The target is a bacterial N-acetyltransferase of the GNAT family.

Target sequence: MEITYKQITPDTPSLIDLFNHSDYFPIKEKHDTKRIAKMFEKANLVISAWHNETLVGISRSLTDFCYCCYLSDLAVRDDYKRKGIGKKLVELTKEKAGDQCKLILQSSPGAMEFYTSIGMDRIDSAFIIQREI

The starting design is a 70-residue minibinder: GKEPEMALFQIIVIPKGAPGKKESWLLSVDEEEADKILKEFARHFVRLAGRRYGLSTDPKDYEILIVRQN

The site combines a helical surface of the target, including Thr12, Pro13, Ile16, Asp17 and Asn20, with a stretch from His31 to Lys34 where a loop enters a helix. The binder's second strand pairs with the backbone of that stretch, while its helix lies across target Pro13 and Asp17 and reaches Glu53. All structures and outcomes here are computed, and none has been measured in an experiment. Each mutant is compared with the parent sequence, meaning the best design up to that point.

Do glutamate in place of Asp30 and asparagine in place of Leu48 help or harm the binder?

Together they harm predicted binding. On the second strand, Glu30 keeps the salt bridge to target Lys34. On the helix, Leu48 rests against target Asp17, whereas asparagine only grazes Asp17, Glu53 and Thr54. Lost packing may outweigh gains elsewhere, such as a hydrogen bond from binder His44 to target Ser14, but neither substitution is tested alone.

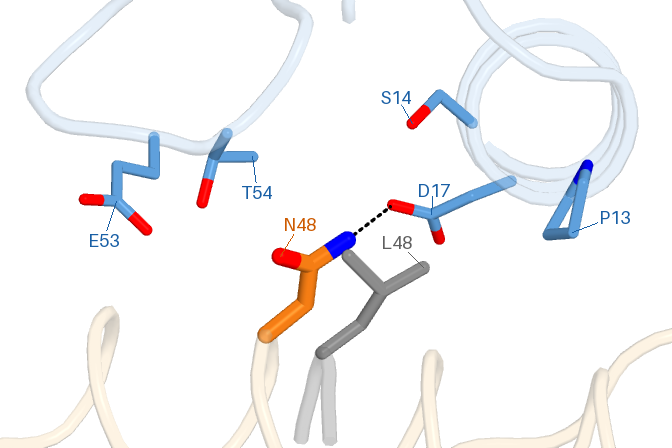
Asparagine (orange) in place of Leu48 (gray), with target Pro13, Ser14, Asp17, Glu53 and Thr54 in blue. Only one of the repeated predictions is pictured each time, with dashes for its possible hydrogen bonds; only those that persist from model to model count as bonds in the text.

With phenylalanine in place of Leu26 and asparagine in place of Val29, which way does binding move?

Downward, in the prediction. Both new strand residues lie against target His31, but the backbone hydrogen bond with His31 shifts from binder Ser28 to Asn29, and binder Leu27 trades target Thr33 for Ile16. This suggests that the added contacts come at the price of disturbed strand pairing.

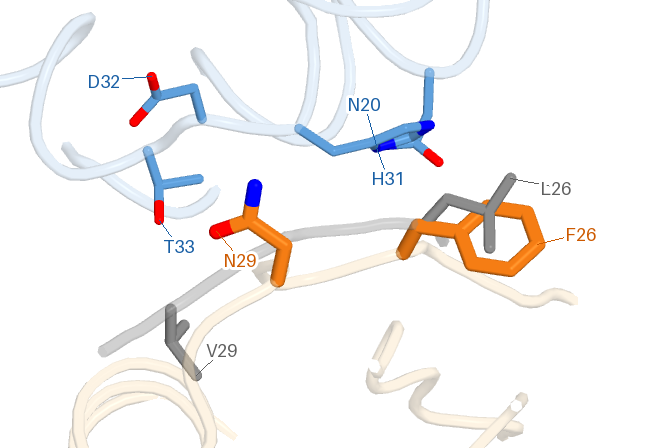
Phenylalanine in place of Leu26 and asparagine in place of Val29, with target Asn20, His31, Asp32 and Thr33.

Is a mutant with asparagine in place of Ser28 at least as good as the parent sequence?

No, it is predicted to fall short. The backbone hydrogen bonds to target His31 and Thr33 survive, but serine's side-chain bond to the His31 backbone gives way to simple packing. A small side chain probably fits better where the two backbones run so close.

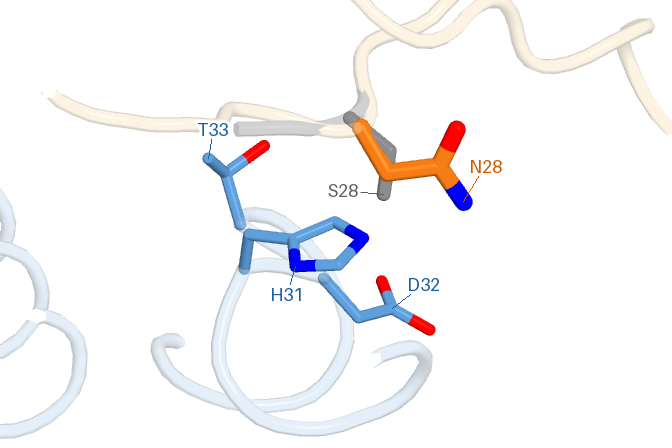
Asparagine in place of Ser28, with target His31, Asp32 and Thr33.

Does alanine in place of Phe41 make a poorer binder?

Yes, a far poorer one by prediction. From the binder's helix, Phe41 touches target Thr12, Pro13 and Thr33, spanning both parts of the site. The mutant cannot be placed reliably on the target, so its contacts are unknown, but a methyl group is presumably too small to fill that space.

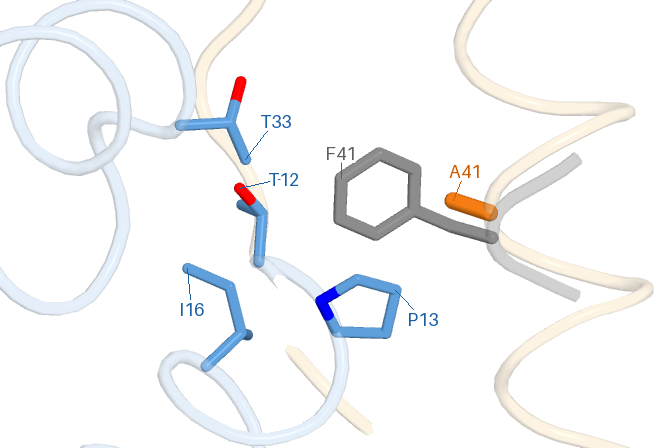
Alanine in place of Phe41, with target Thr12, Pro13, Ile16 and Thr33.

Is tyrosine in place of Phe41 a help or a harm?

It helps modelled binding, and this mutant becomes the parent sequence. Tyrosine preserves the aromatic ring against target Thr12, Pro13 and Thr33. Its hydroxyl might suit the partly polar surroundings, but no new hydrogen bond appears, so the contacts leave the gain unexplained.

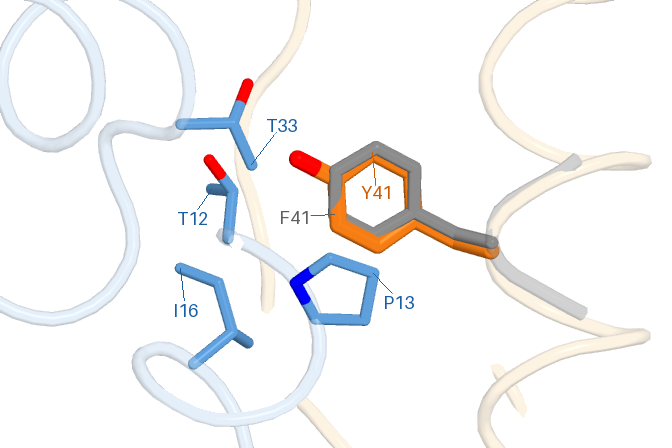
Tyrosine in place of Phe41, with target Thr12, Pro13, Ile16 and Thr33.

In which direction, if any, does leucine in place of Ser28 shift binding?

Predicted binding deteriorates. Leucine keeps the backbone pairing and adds contact with target Asp32, but has no hydroxyl to offer the backbone of target His31. As with asparagine, extra bulk seems unwelcome at this point on the strand.

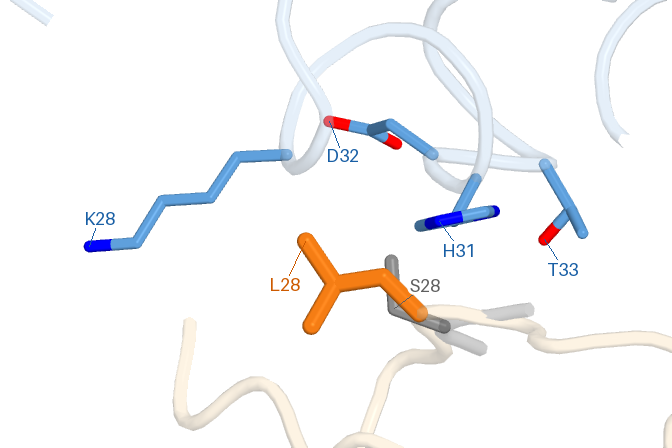
Leucine in place of Ser28, with target Lys28, His31, Asp32 and Thr33.

With lysine in place of Leu26 and leucine in place of Ser28, does the mutant measure up to the parent sequence?

No, its computed binding is weaker. Lys26 adds a backbone hydrogen bond to target His31, and both new side chains touch that histidine. However, the serine's side-chain bond is gone, and binder Phe45 loses contact with target Pro13. Leu28 is the likely liability, since it is unfavorable alone.

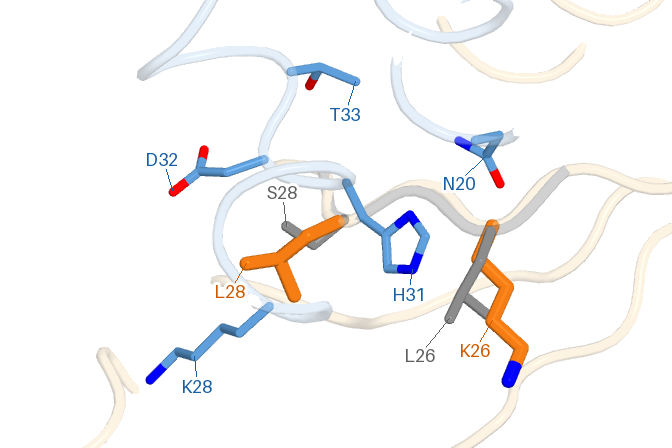
Lysine in place of Leu26 and leucine in place of Ser28, with target Asn20, Lys28, His31, Asp32 and Thr33.

Is the binder poorer with lysine in place of Leu26 and isoleucine in place of Leu27?

Yes, it is expected to be poorer. Lys26 retains the backbone bond to target Asn20 and gains contact with His31, while Ile27 meets target Thr33 as leucine does. No contact is lost to explain the decline, and this pair alone cannot show which substitution is responsible.

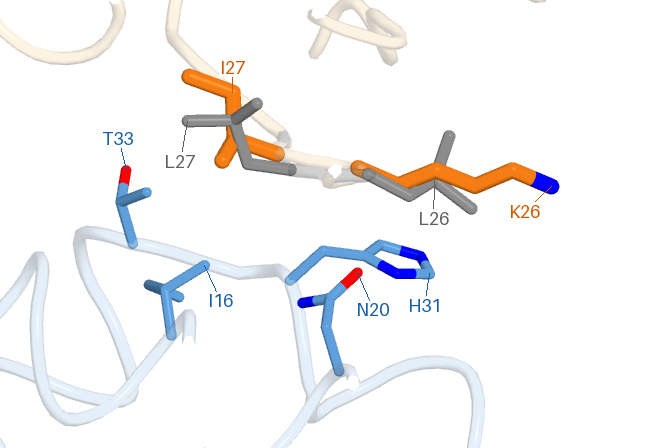
Lysine in place of Leu26 and isoleucine in place of Leu27, with target Ile16, Asn20, His31 and Thr33.

Do alanine in place of His44 and histidine in place of Tyr53 help or hurt?

They help, according to the prediction, and both join Tyr41 in the parent sequence. Both sit in the binder's helix. Ala44 touches target Pro13 as histidine does, while position 53 has no lasting contact with the target before or after. Alanine favors helices and may sit more comfortably against the nonpolar proline ring, but the credit belongs to the pair.

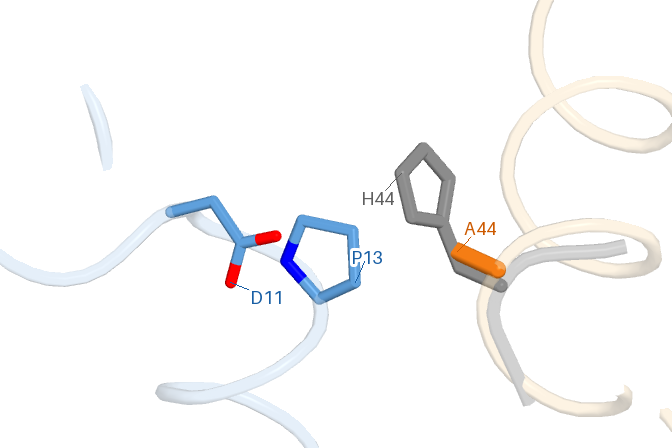
Alanine in place of His44, with target Asp11 and Pro13.

On this new parent sequence, where does binding go with lysine in place of Leu26 and leucine in place of Ser28?

It goes down in the model. Lys26 gains a backbone bond to target His31 and Leu28 leans on target His31 and Asp32, while binder Met6 loses contact with target Lys34. Ser28 shows no side-chain hydrogen bond in this parent sequence, so its small size may matter more than that bond.

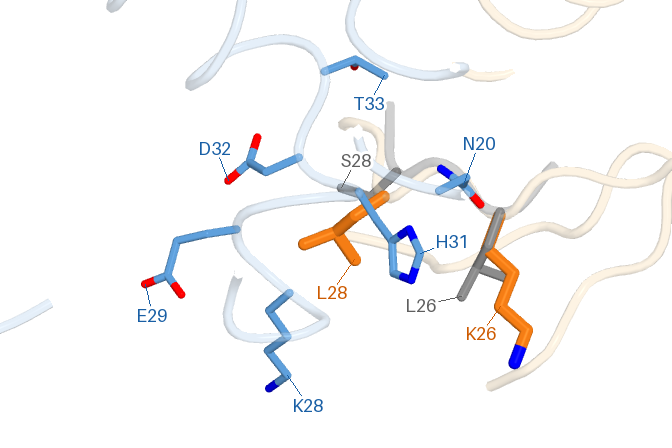
Lysine in place of Leu26 and leucine in place of Ser28, with target residues including Asn20, His31, Asp32 and Thr33.

Does lysine in place of Leu26, by itself, clear the bar set by the parent sequence?

Yes, it roughly matches it in predicted binding, though it is not carried forward. Either residue bonds to target Asn20 through its backbone and lies against His31, where lysine's hydrocarbon stem can probably stand in for leucine. The contact between binder Met6 and target Lys34 disappears here too, which points to Leu28 as the cause of the preceding decline.

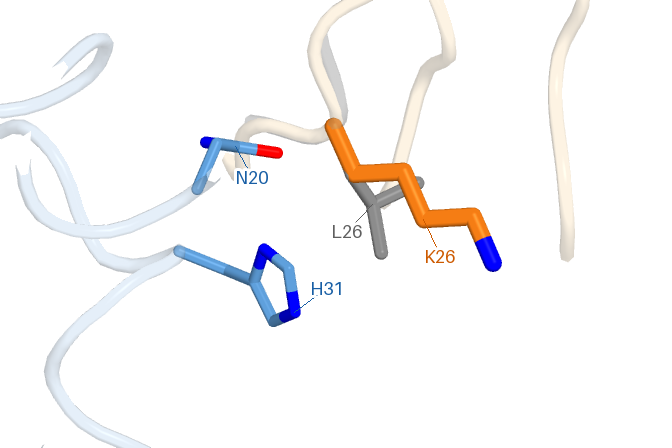
Lysine in place of Leu26, with target Asn20 and His31.

Do glycine in place of Phe45 and histidine in place of Arg52 give a weaker binder?

Yes, the predicted loss is large, and no dependable bound arrangement emerges. In the parent sequence, Phe45 covers target Pro13 and Ile16, and Arg52 forms a salt bridge with target Asp17. Glycine removes the ring and tends to loosen helices, while histidine is shorter than arginine and mostly uncharged. Either substitution, or both, could be responsible.

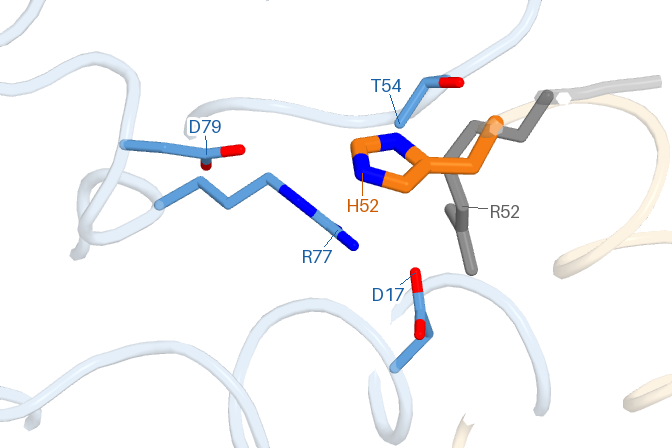
Histidine in place of Arg52, with target Asp17, Thr54, Arg77 and Asp79.

Does isoleucine in place of Leu48 help or harm binding?

Neither, really, as far as the prediction goes, so leucine stays. Isoleucine keeps the contact with target Asp17 and also reaches Pro13. This helix position appears to accept either shape of medium-sized hydrophobic side chain.

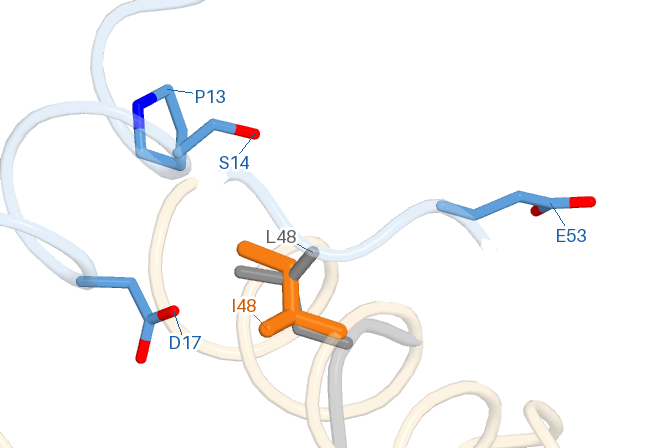
Isoleucine in place of Leu48, with target Pro13, Ser14, Asp17 and Glu53.

What is the direction of any change with leucine in place of Ser28 and isoleucine in place of Leu48?

Downward: computed binding weakens. Leu28 adds contact with target His31 and Asp32, and Ile48 with target Pro13, while binder Met6 parts from target Lys34. Since Ile48 alone is about neutral, the bulkier residue at position 28 again looks responsible.

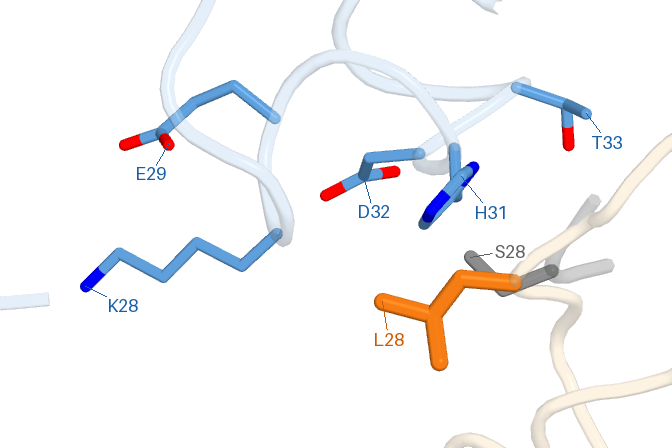
Leucine in place of Ser28, with target Lys28, Glu29, His31, Asp32 and Thr33.

Does isoleucine in place of Leu27 keep the binder at least level with the parent sequence?

No, it is predicted to fall below it. Both side chains meet target Thr33, and target Lys34 loses binder Met6 but gains a salt bridge with binder Asp30. These contacts offer no clear cause, though isoleucine's branch near the backbone may fit less well. The result suggests that Ile27 also accounts for the decline when paired with Lys26.

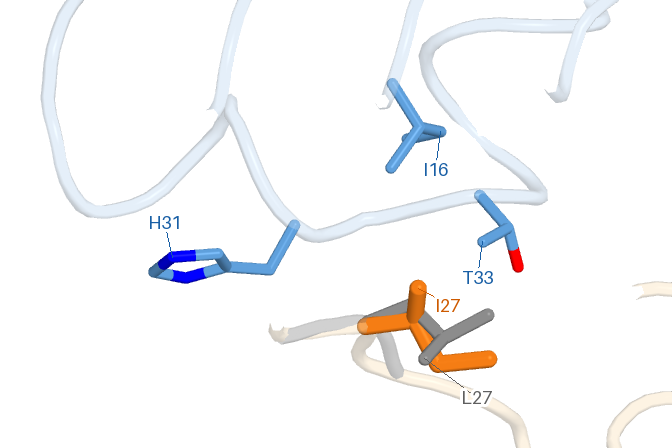
Isoleucine in place of Leu27, with target Ile16, His31 and Thr33.

Is a mutant with lysine in place of both Met6 and Leu26 a poorer binder?

No, it is predicted to be about equivalent, and the parent sequence stands. On the first strand, Lys6 exchanges methionine's contact with target Lys34 for a salt bridge to Asp32, while Lys26 adds a backbone bond to target His31. Binder Asp30, Leu48 and Arg52 gain contacts with target Lys34, Pro13 and Thr54, respectively. The new polar interactions may only repay the cost of shedding water.

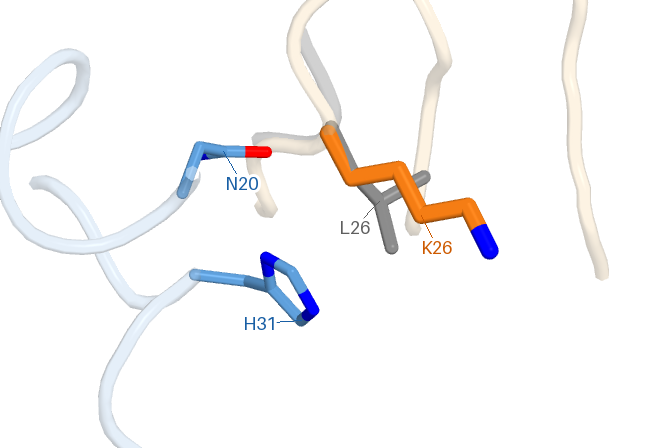
Lysine in place of Leu26, with target Asn20 and His31.

The best design overall has tyrosine in place of Phe41, alanine in place of His44 and histidine in place of Tyr53. It is predicted to bind far better than the starting design, and its interface is modelled with confidence.

Final sequence: GKEPEMALFQIIVIPKGAPGKKESWLLSVDEEEADKILKEYARAFVRLAGRRHGLSTDPKDYEILIVRQN

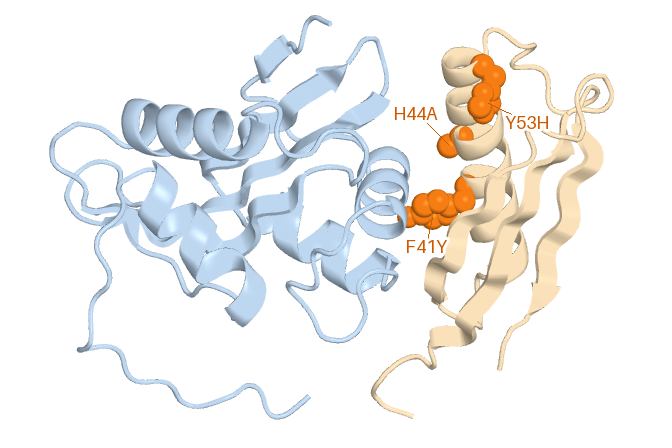
The final complex, with the target pale blue, the binder pale orange and the substituted side chains Tyr41, Ala44 and His53 as orange spheres.

What, then, does this target want from a binder?

The predictions favor a strand whose backbone bonds to target Asn20, His31 and Thr33. Along it, they prefer small serine at position 28 and leucine at 27, while 26 accepts leucine or lysine. Binder Trp25 against target Asp17 and Asn20, Leu8 against His31, and Arg51 paired with Glu53 also belong to the interface, though none is varied.

On the binder's helix, they favor an aromatic ring at 41, tyrosine over phenylalanine, against target Thr12, Pro13 and Thr33, and leucine or isoleucine at 48. Phe45 over target Pro13 and Ile16 and Arg52 opposite target Asp17 are best retained, and Ala44 with His53 is favorable, although each pair is tested only together.

They argue against stripping the helix of its aromatic rings, enlarging Ser28, putting isoleucine at 27 and, more tentatively, shifting the strand pairing or making position 48 polar. Added contacts alone are no assurance of better predicted binding.